# Tuning a minibinder against ribosomal protein uL24

The surface this binder covered on large ribosomal subunit protein uL24 consisted mostly of loops, bordered by a piece of strand and a short helical turn. It was largely polar, with asparagine, glutamine, serine, histidine and arginine alongside a few nonpolar side chains.

Target sequence: MSRIKTHVKAGDQVEVIAGNHRGKKGKVLSVDAKKNQVVVEGVRVMKKTVRRSEENPEGGILDKDGPIHLSNVKKVG

Starting 78-residue minibinder: LPAIFQRLAQLLSPEDIQEFDDMVDTMGPEAVDSPEFQAMMRRRGGLSPEEEAELRRVLASPEIRQELLDVLERRARQ

Modelled complex:
């Protein structure tokens, strides 16, 4: 049976209508329906410090799109 | 403005307001049920059942929720 339904899905164009990123627009990269969260391209860009390791010998600061709550977005178009 | 706006503005420290802002940005109305929010409220004396119900209604509406966050953010800068 249906477990979880959301008003947006990956690939949808959305506008952020609430929260710290209100007014931004972007394409949905992923939806976590269990947590009611969505990752929207270019909306919540976070800096992630990566420690030096065998996987990342140089380390550094990487940009990463972070989640916002589904209620903060609406589908455009 | 709903009365809960002033209650939270009086109750929360600037650090609490920042944490609350982040909680709501990611968890939306469900932030009220999170252990982090409950611990924050417990540190500050908590909300009455009527106040908590009002907050849940505020957070359920994105437009009204944003008004609350704007008020709290301005308070935190003072």

All structures and binding outcomes here were predicted by computer, and none was measured.

At the start, the binder's helix 2 placed Asp25 against target Asn20, His69 and Asn72, while helix 5 reached the target through Arg65 and Gln66. Each trial was built on and compared with the current lead, the best design up to that point. Residues below belong to the binder unless labelled as the target's.

1. With p.Glu30Tyr, predicted binding was reduced. Glu30, in the loop after helix 2, had hydrogen-bonded to target Asn36. The tyrosine variant could not be placed reliably on the target, so a poor fit for the bulky ring was only a possible explanation.

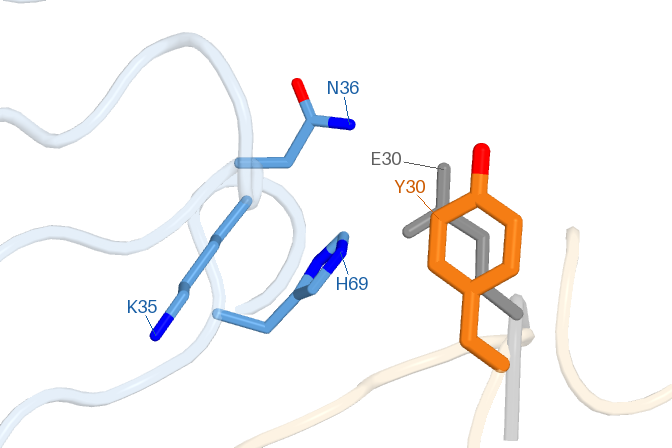
Position 30 in p.Glu30Tyr, with the old side chain gray, the new one orange, and target Lys35, Asn36 and His69 blue. Dashes in these pictures mark polar contacts in a single prediction; a bond that most other predictions lack is treated as absent in the text.

2. The mutation p.Ile64Thr left predicted binding essentially unchanged. Neither isoleucine nor the smaller, more polar threonine made lasting contact with the target from this helix 5 position. The starting design remained the current lead.

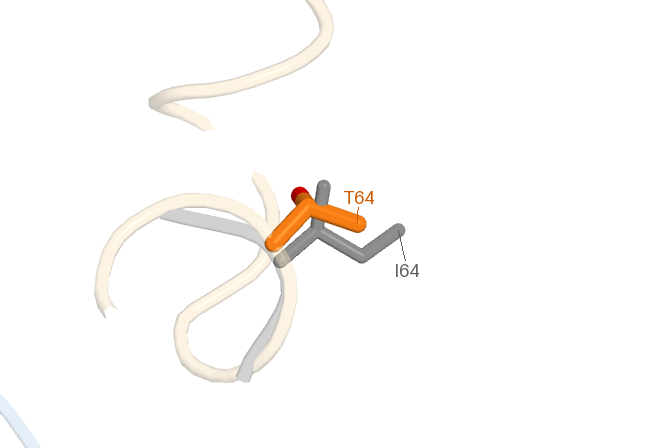
The p.Ile64Thr site, with no target residue near enough to draw.

3. Introducing p.Arg65Tyr was predicted to weaken binding. The arginine had hydrogen-bonded to target Ser71 and Asn72, a job suited to a long, flexible side chain rich in donors. Tyrosine probably could not reproduce that arrangement, although the variant's binding geometry was uncertain.

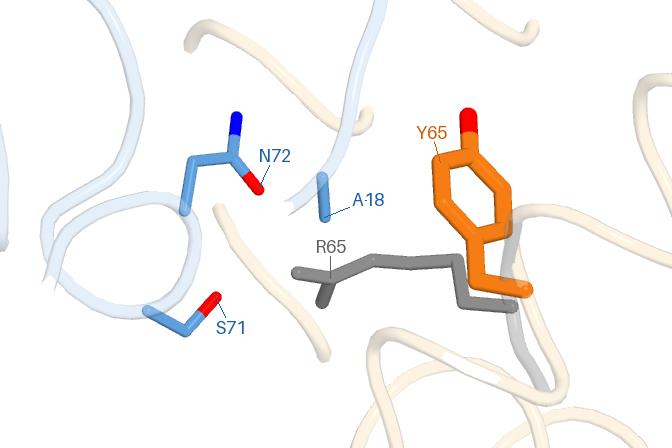
The p.Arg65Tyr variant laid onto the earlier design's pose, beside target Ala18, Ser71 and Asn72.

4. Together, p.Asp21Thr + p.Pro62Ala + p.Ile64Thr improved predicted binding, and all three entered the current lead. On helix 2, Thr21 rested against target Asn20, which aspartate had only grazed. On helix 5, Ala62 met target Ile17, replacing proline's faint contact with target Ala18 and Ser71, while Thr64 stayed off the interface. Asp25 traded a hydrogen bond to target Asn72 for one to target Asn20, and Val24 gained a backbone hydrogen bond to target Asn72. This trial alone could not apportion the credit.

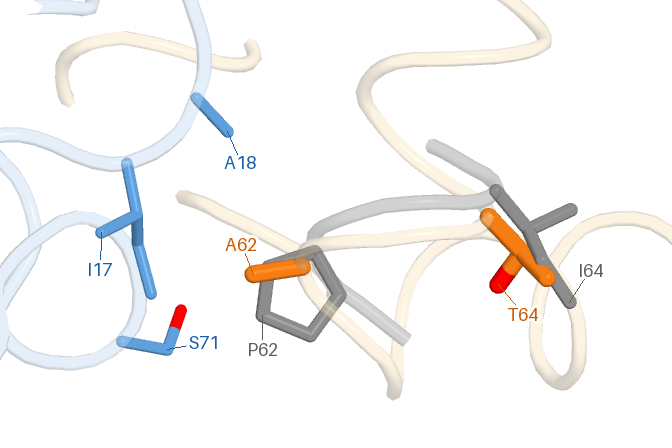
The mutations p.Pro62Ala and p.Ile64Thr, with target Ile17, Ala18 and Ser71.

5. Under p.Thr21Asp, predicted binding fell. Position 21 again only brushed target Asn20, Asp25 left that residue and recovered its bond to target Asn72, and Val24 lost its new bond. This single reversal showed that Thr21 contributed, perhaps because a neutral, branched side chain sat against the target loop more comfortably than a carboxylate.

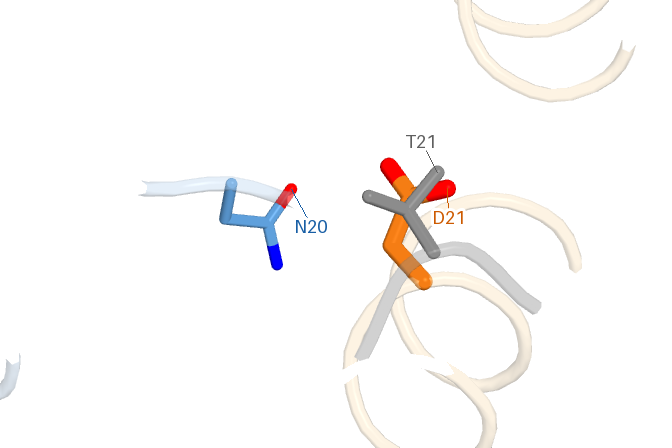
The p.Thr21Asp site next to target Asn20.

6. The combination p.Met27Asn + p.Glu30Asp + p.Ala62Pro reduced predicted binding. Asn27, on helix 2, kept the backbone hydrogen bond to target His69 and added a bond to target Gln37. Pro62 touched target Ser71 as well as target Ile17, and Thr26 gained a bond to target Arg44. However, the shorter Asp30 lost the bond that Glu30 had by then formed with target His69. The bonds from Asp22 to target Asn20 and from Val24 to target Asn72 also disappeared. No single mutation could be blamed from this result.

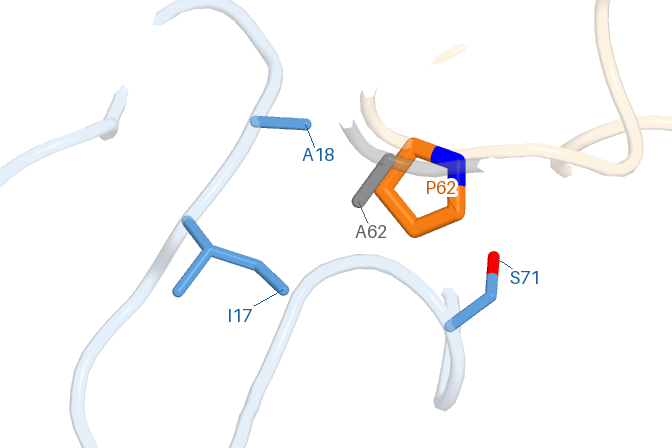
The p.Ala62Pro site among target Ile17, Ala18 and Ser71.

7. The substitution p.Leu1Gln was predicted to strengthen binding and joined the current lead. Neither residue engaged the target steadily from the binder's N-terminus, so the contacts did not explain the gain.

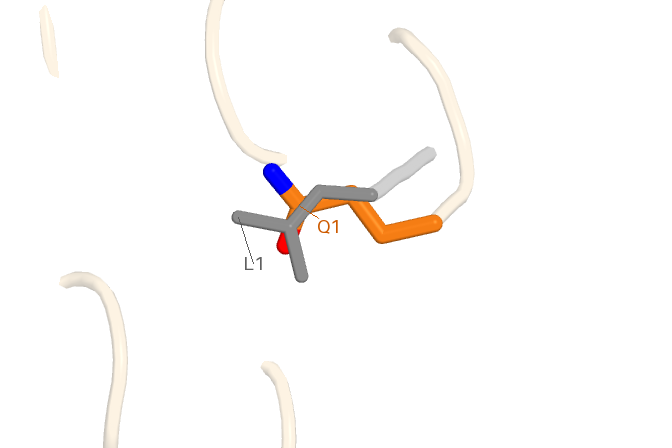
The p.Leu1Gln site, with no target residue within drawing range.

8. With p.Thr26Asn, predicted binding dropped sharply. Thr26 had made a backbone hydrogen bond to target Gln37, and the variant had no trustworthy docked arrangement. Asparagine offers the same backbone groups, so threonine's branched shape may have helped position this part of helix 2.

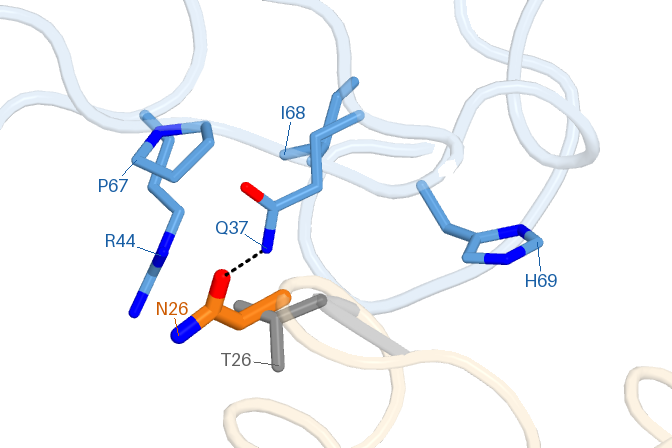
The p.Thr26Asn site with target Gln37, Arg44, Pro67, Ile68 and His69.

9. Tried on the updated lead, p.Glu30Tyr reduced predicted binding. Glutamate's hydrogen bond to target His69 gave way to glancing contacts with target Asn36 and His69. Met27 also lost its backbone bond to that histidine, although Thr21 settled against target Asn20. The ring apparently found little to grip at this polar edge.

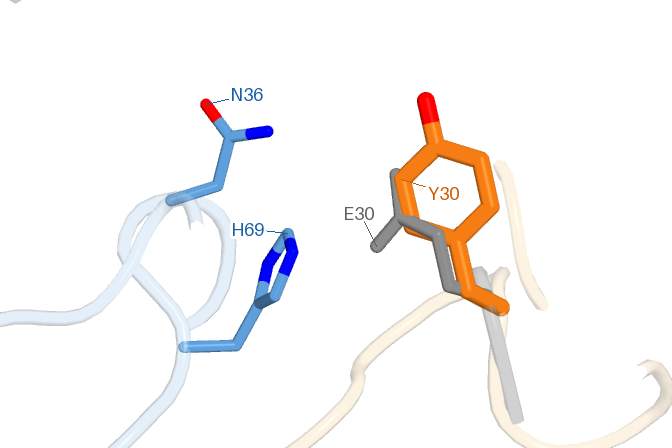
The p.Glu30Tyr site beside target Asn36 and His69.

10. The mutation p.Ala31Pro greatly improved predicted binding and was carried forward. This loop position had no steady target contact before or after. Elsewhere, Gln18 gained a hydrogen bond to target Asn20 and Thr21 packed against it, while Met27 and Glu30 lost their bonds to target His69. Proline restricts the backbone, so it may have shaped the loop in a way that seated helix 2 better.

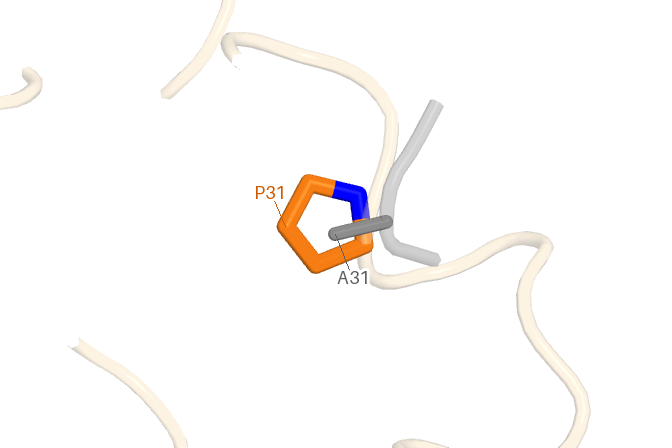
The p.Ala31Pro site, with no target residue close enough to show.

11. Combining p.Asp22Leu + p.Pro29Tyr + p.Gln66Glu was predicted to weaken binding severely. Asp22 had hydrogen-bonded to target Asn20, and Pro29 had leaned on target His69. Gln66 had lain against target Ala18 and Arg22 while bonding to the backbone of target Gly19. Leucine's side chain cannot hydrogen-bond, and glutamate lacks glutamine's donor, but with three changes and no dependable model of the complex, the cause remained open.

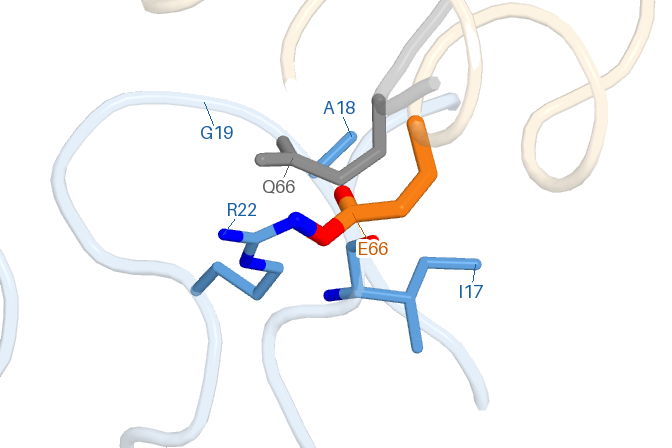
The p.Gln66Glu site with target Ile17, Ala18, Gly19 and Arg22.

12. After p.Ala62Met, predicted binding was much reduced. Methionine kept alanine's contact with target Ile17 and reached target Ser71, whose backbone also gained a hydrogen bond from Arg65. These added contacts did not explain the loss, though the long side chain may have crowded helix 5 against the target.

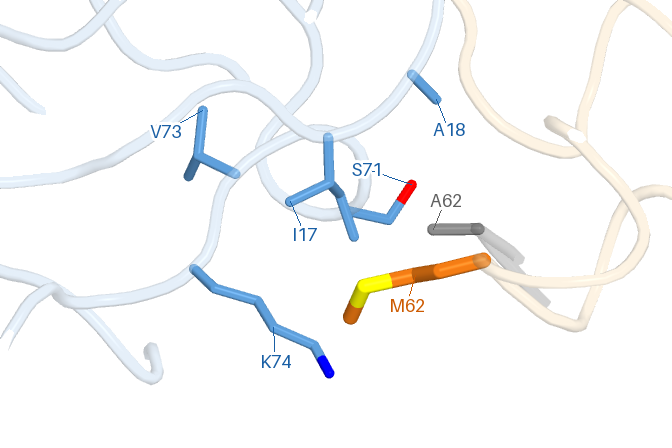
The p.Ala62Met site with target Ile17, Ala18, Ser71, Val73 and Lys74.

13. With p.Ala62Pro, predicted binding stayed about the same, and the current lead kept alanine. Both compact residues nestled against target Ile17. Their similarity here suggested that position 62 had not driven the outcomes of trials 4 and 6.

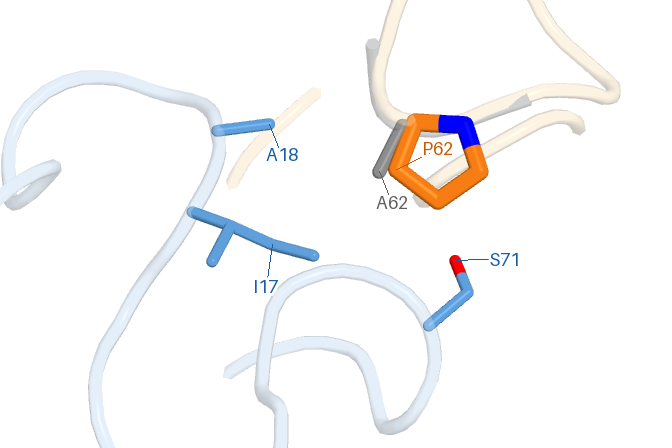
The p.Ala62Pro mutation beside target Ile17, Ala18 and Ser71.

14. On its own, p.Met27Asn was predicted to weaken binding greatly. Both residues only skimmed target His69, so direct contacts offered no explanation. Methionine is nonpolar and favors helices more than asparagine does, and it may have supported the binder's own fold.

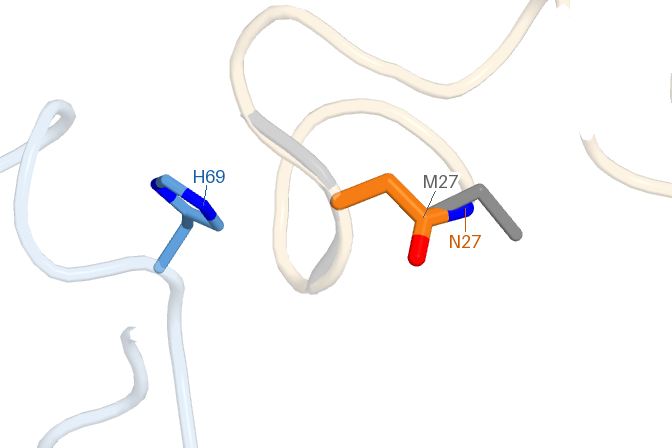
The p.Met27Asn site near target His69.

15. The loop mutation p.Pro29Gly made little difference to predicted binding and was not kept. Proline's packing against target His69 was replaced by a faint contact with target Ser71, while Met27 regained its backbone hydrogen bond to target His69. The loss and gain may have offset each other.

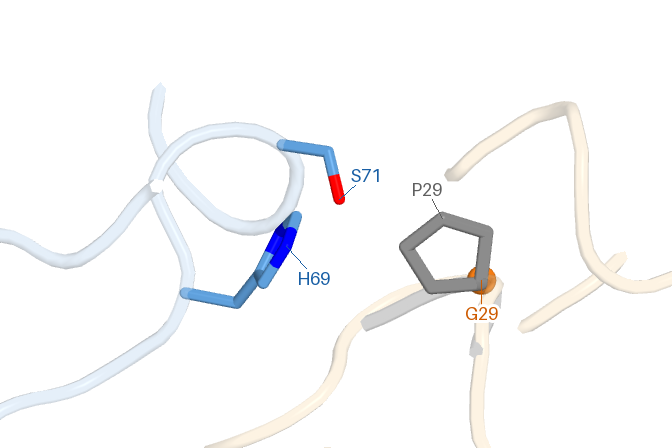
The p.Pro29Gly site with target His69 and Ser71.

16. Introducing p.Met27Asp reduced predicted binding. Like methionine, aspartate made only marginal contact with target His69. A second short, polar replacement faring poorly fitted the idea of a structural role for Met27.

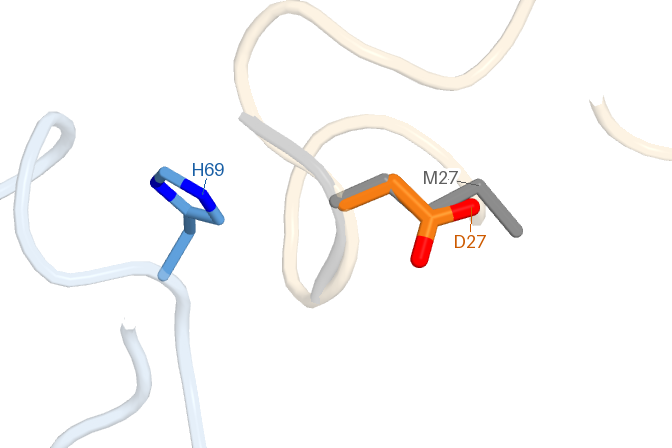
The p.Met27Asp site near target His69.

17. Repeated on the current lead, p.Thr21Asp was predicted to weaken binding. Threonine had packed against target Gly19 and Asn20, whereas aspartate hardly reached the latter, and Gln18 lost its hydrogen bond there. As in trial 5, the change appeared to unsettle neighboring contacts too.

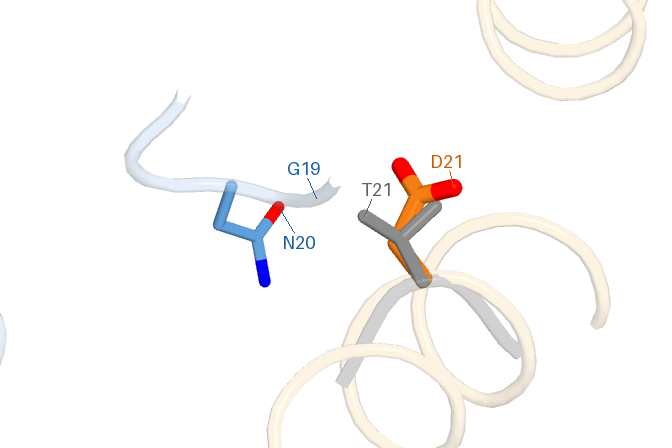
The p.Thr21Asp site beside target Gly19 and Asn20.

The best design overall came from trial 10 and carried p.Leu1Gln + p.Asp21Thr + p.Ala31Pro + p.Pro62Ala + p.Ile64Thr. Its predicted binding was greatly improved over the start, and its interface was modelled with confidence.

Final sequence: QPAIFQRLAQLLSPEDIQEFTDMVDTMGPEPVDSPEFQAMMRRRGGLSPEEEAELRRVLASAETRQELLDVLERRARQ

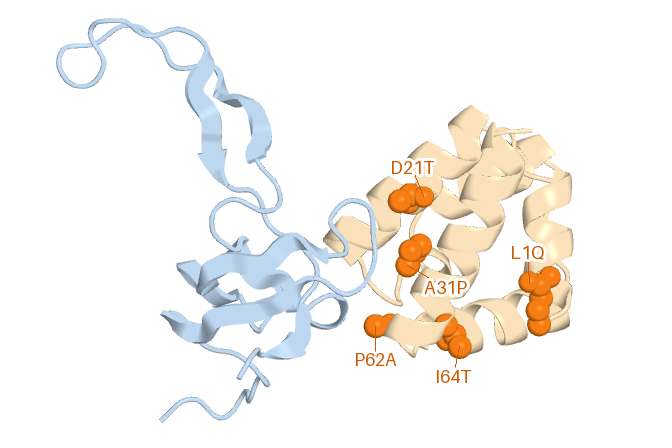
The whole final complex, with the target pale blue, the binder pale orange and side chains that differ from the start as orange spheres.

The predictions favored a binder that surrounded target Asn20 with polar side chains from helix 2: Gln18, Asp22 and Asp25 for hydrogen bonds, and a neutral Thr21 for packing. Backbone hydrogen bonds linked Val24, Asp25 and Thr26 to target Asn72, His69 and Gln37. On helix 5, they favored a compact alanine or proline at position 62 against target Ile17, and a long donor, Arg65, for target Ser71 and Asn72. Gln66 bonded to the backbone of target Gly19 and Asp70 formed a salt bridge with target Arg22, though neither was tested alone.

Away from the main contacts, the predictions preferred Pro31, Met27 and Gln1, and tolerated glycine at 29 and threonine at 64. They disfavored aspartate at 21, asparagine at 26, short polar residues at 27, tyrosine at 30 or 65, and methionine at 62, even though that methionine touched more of the target.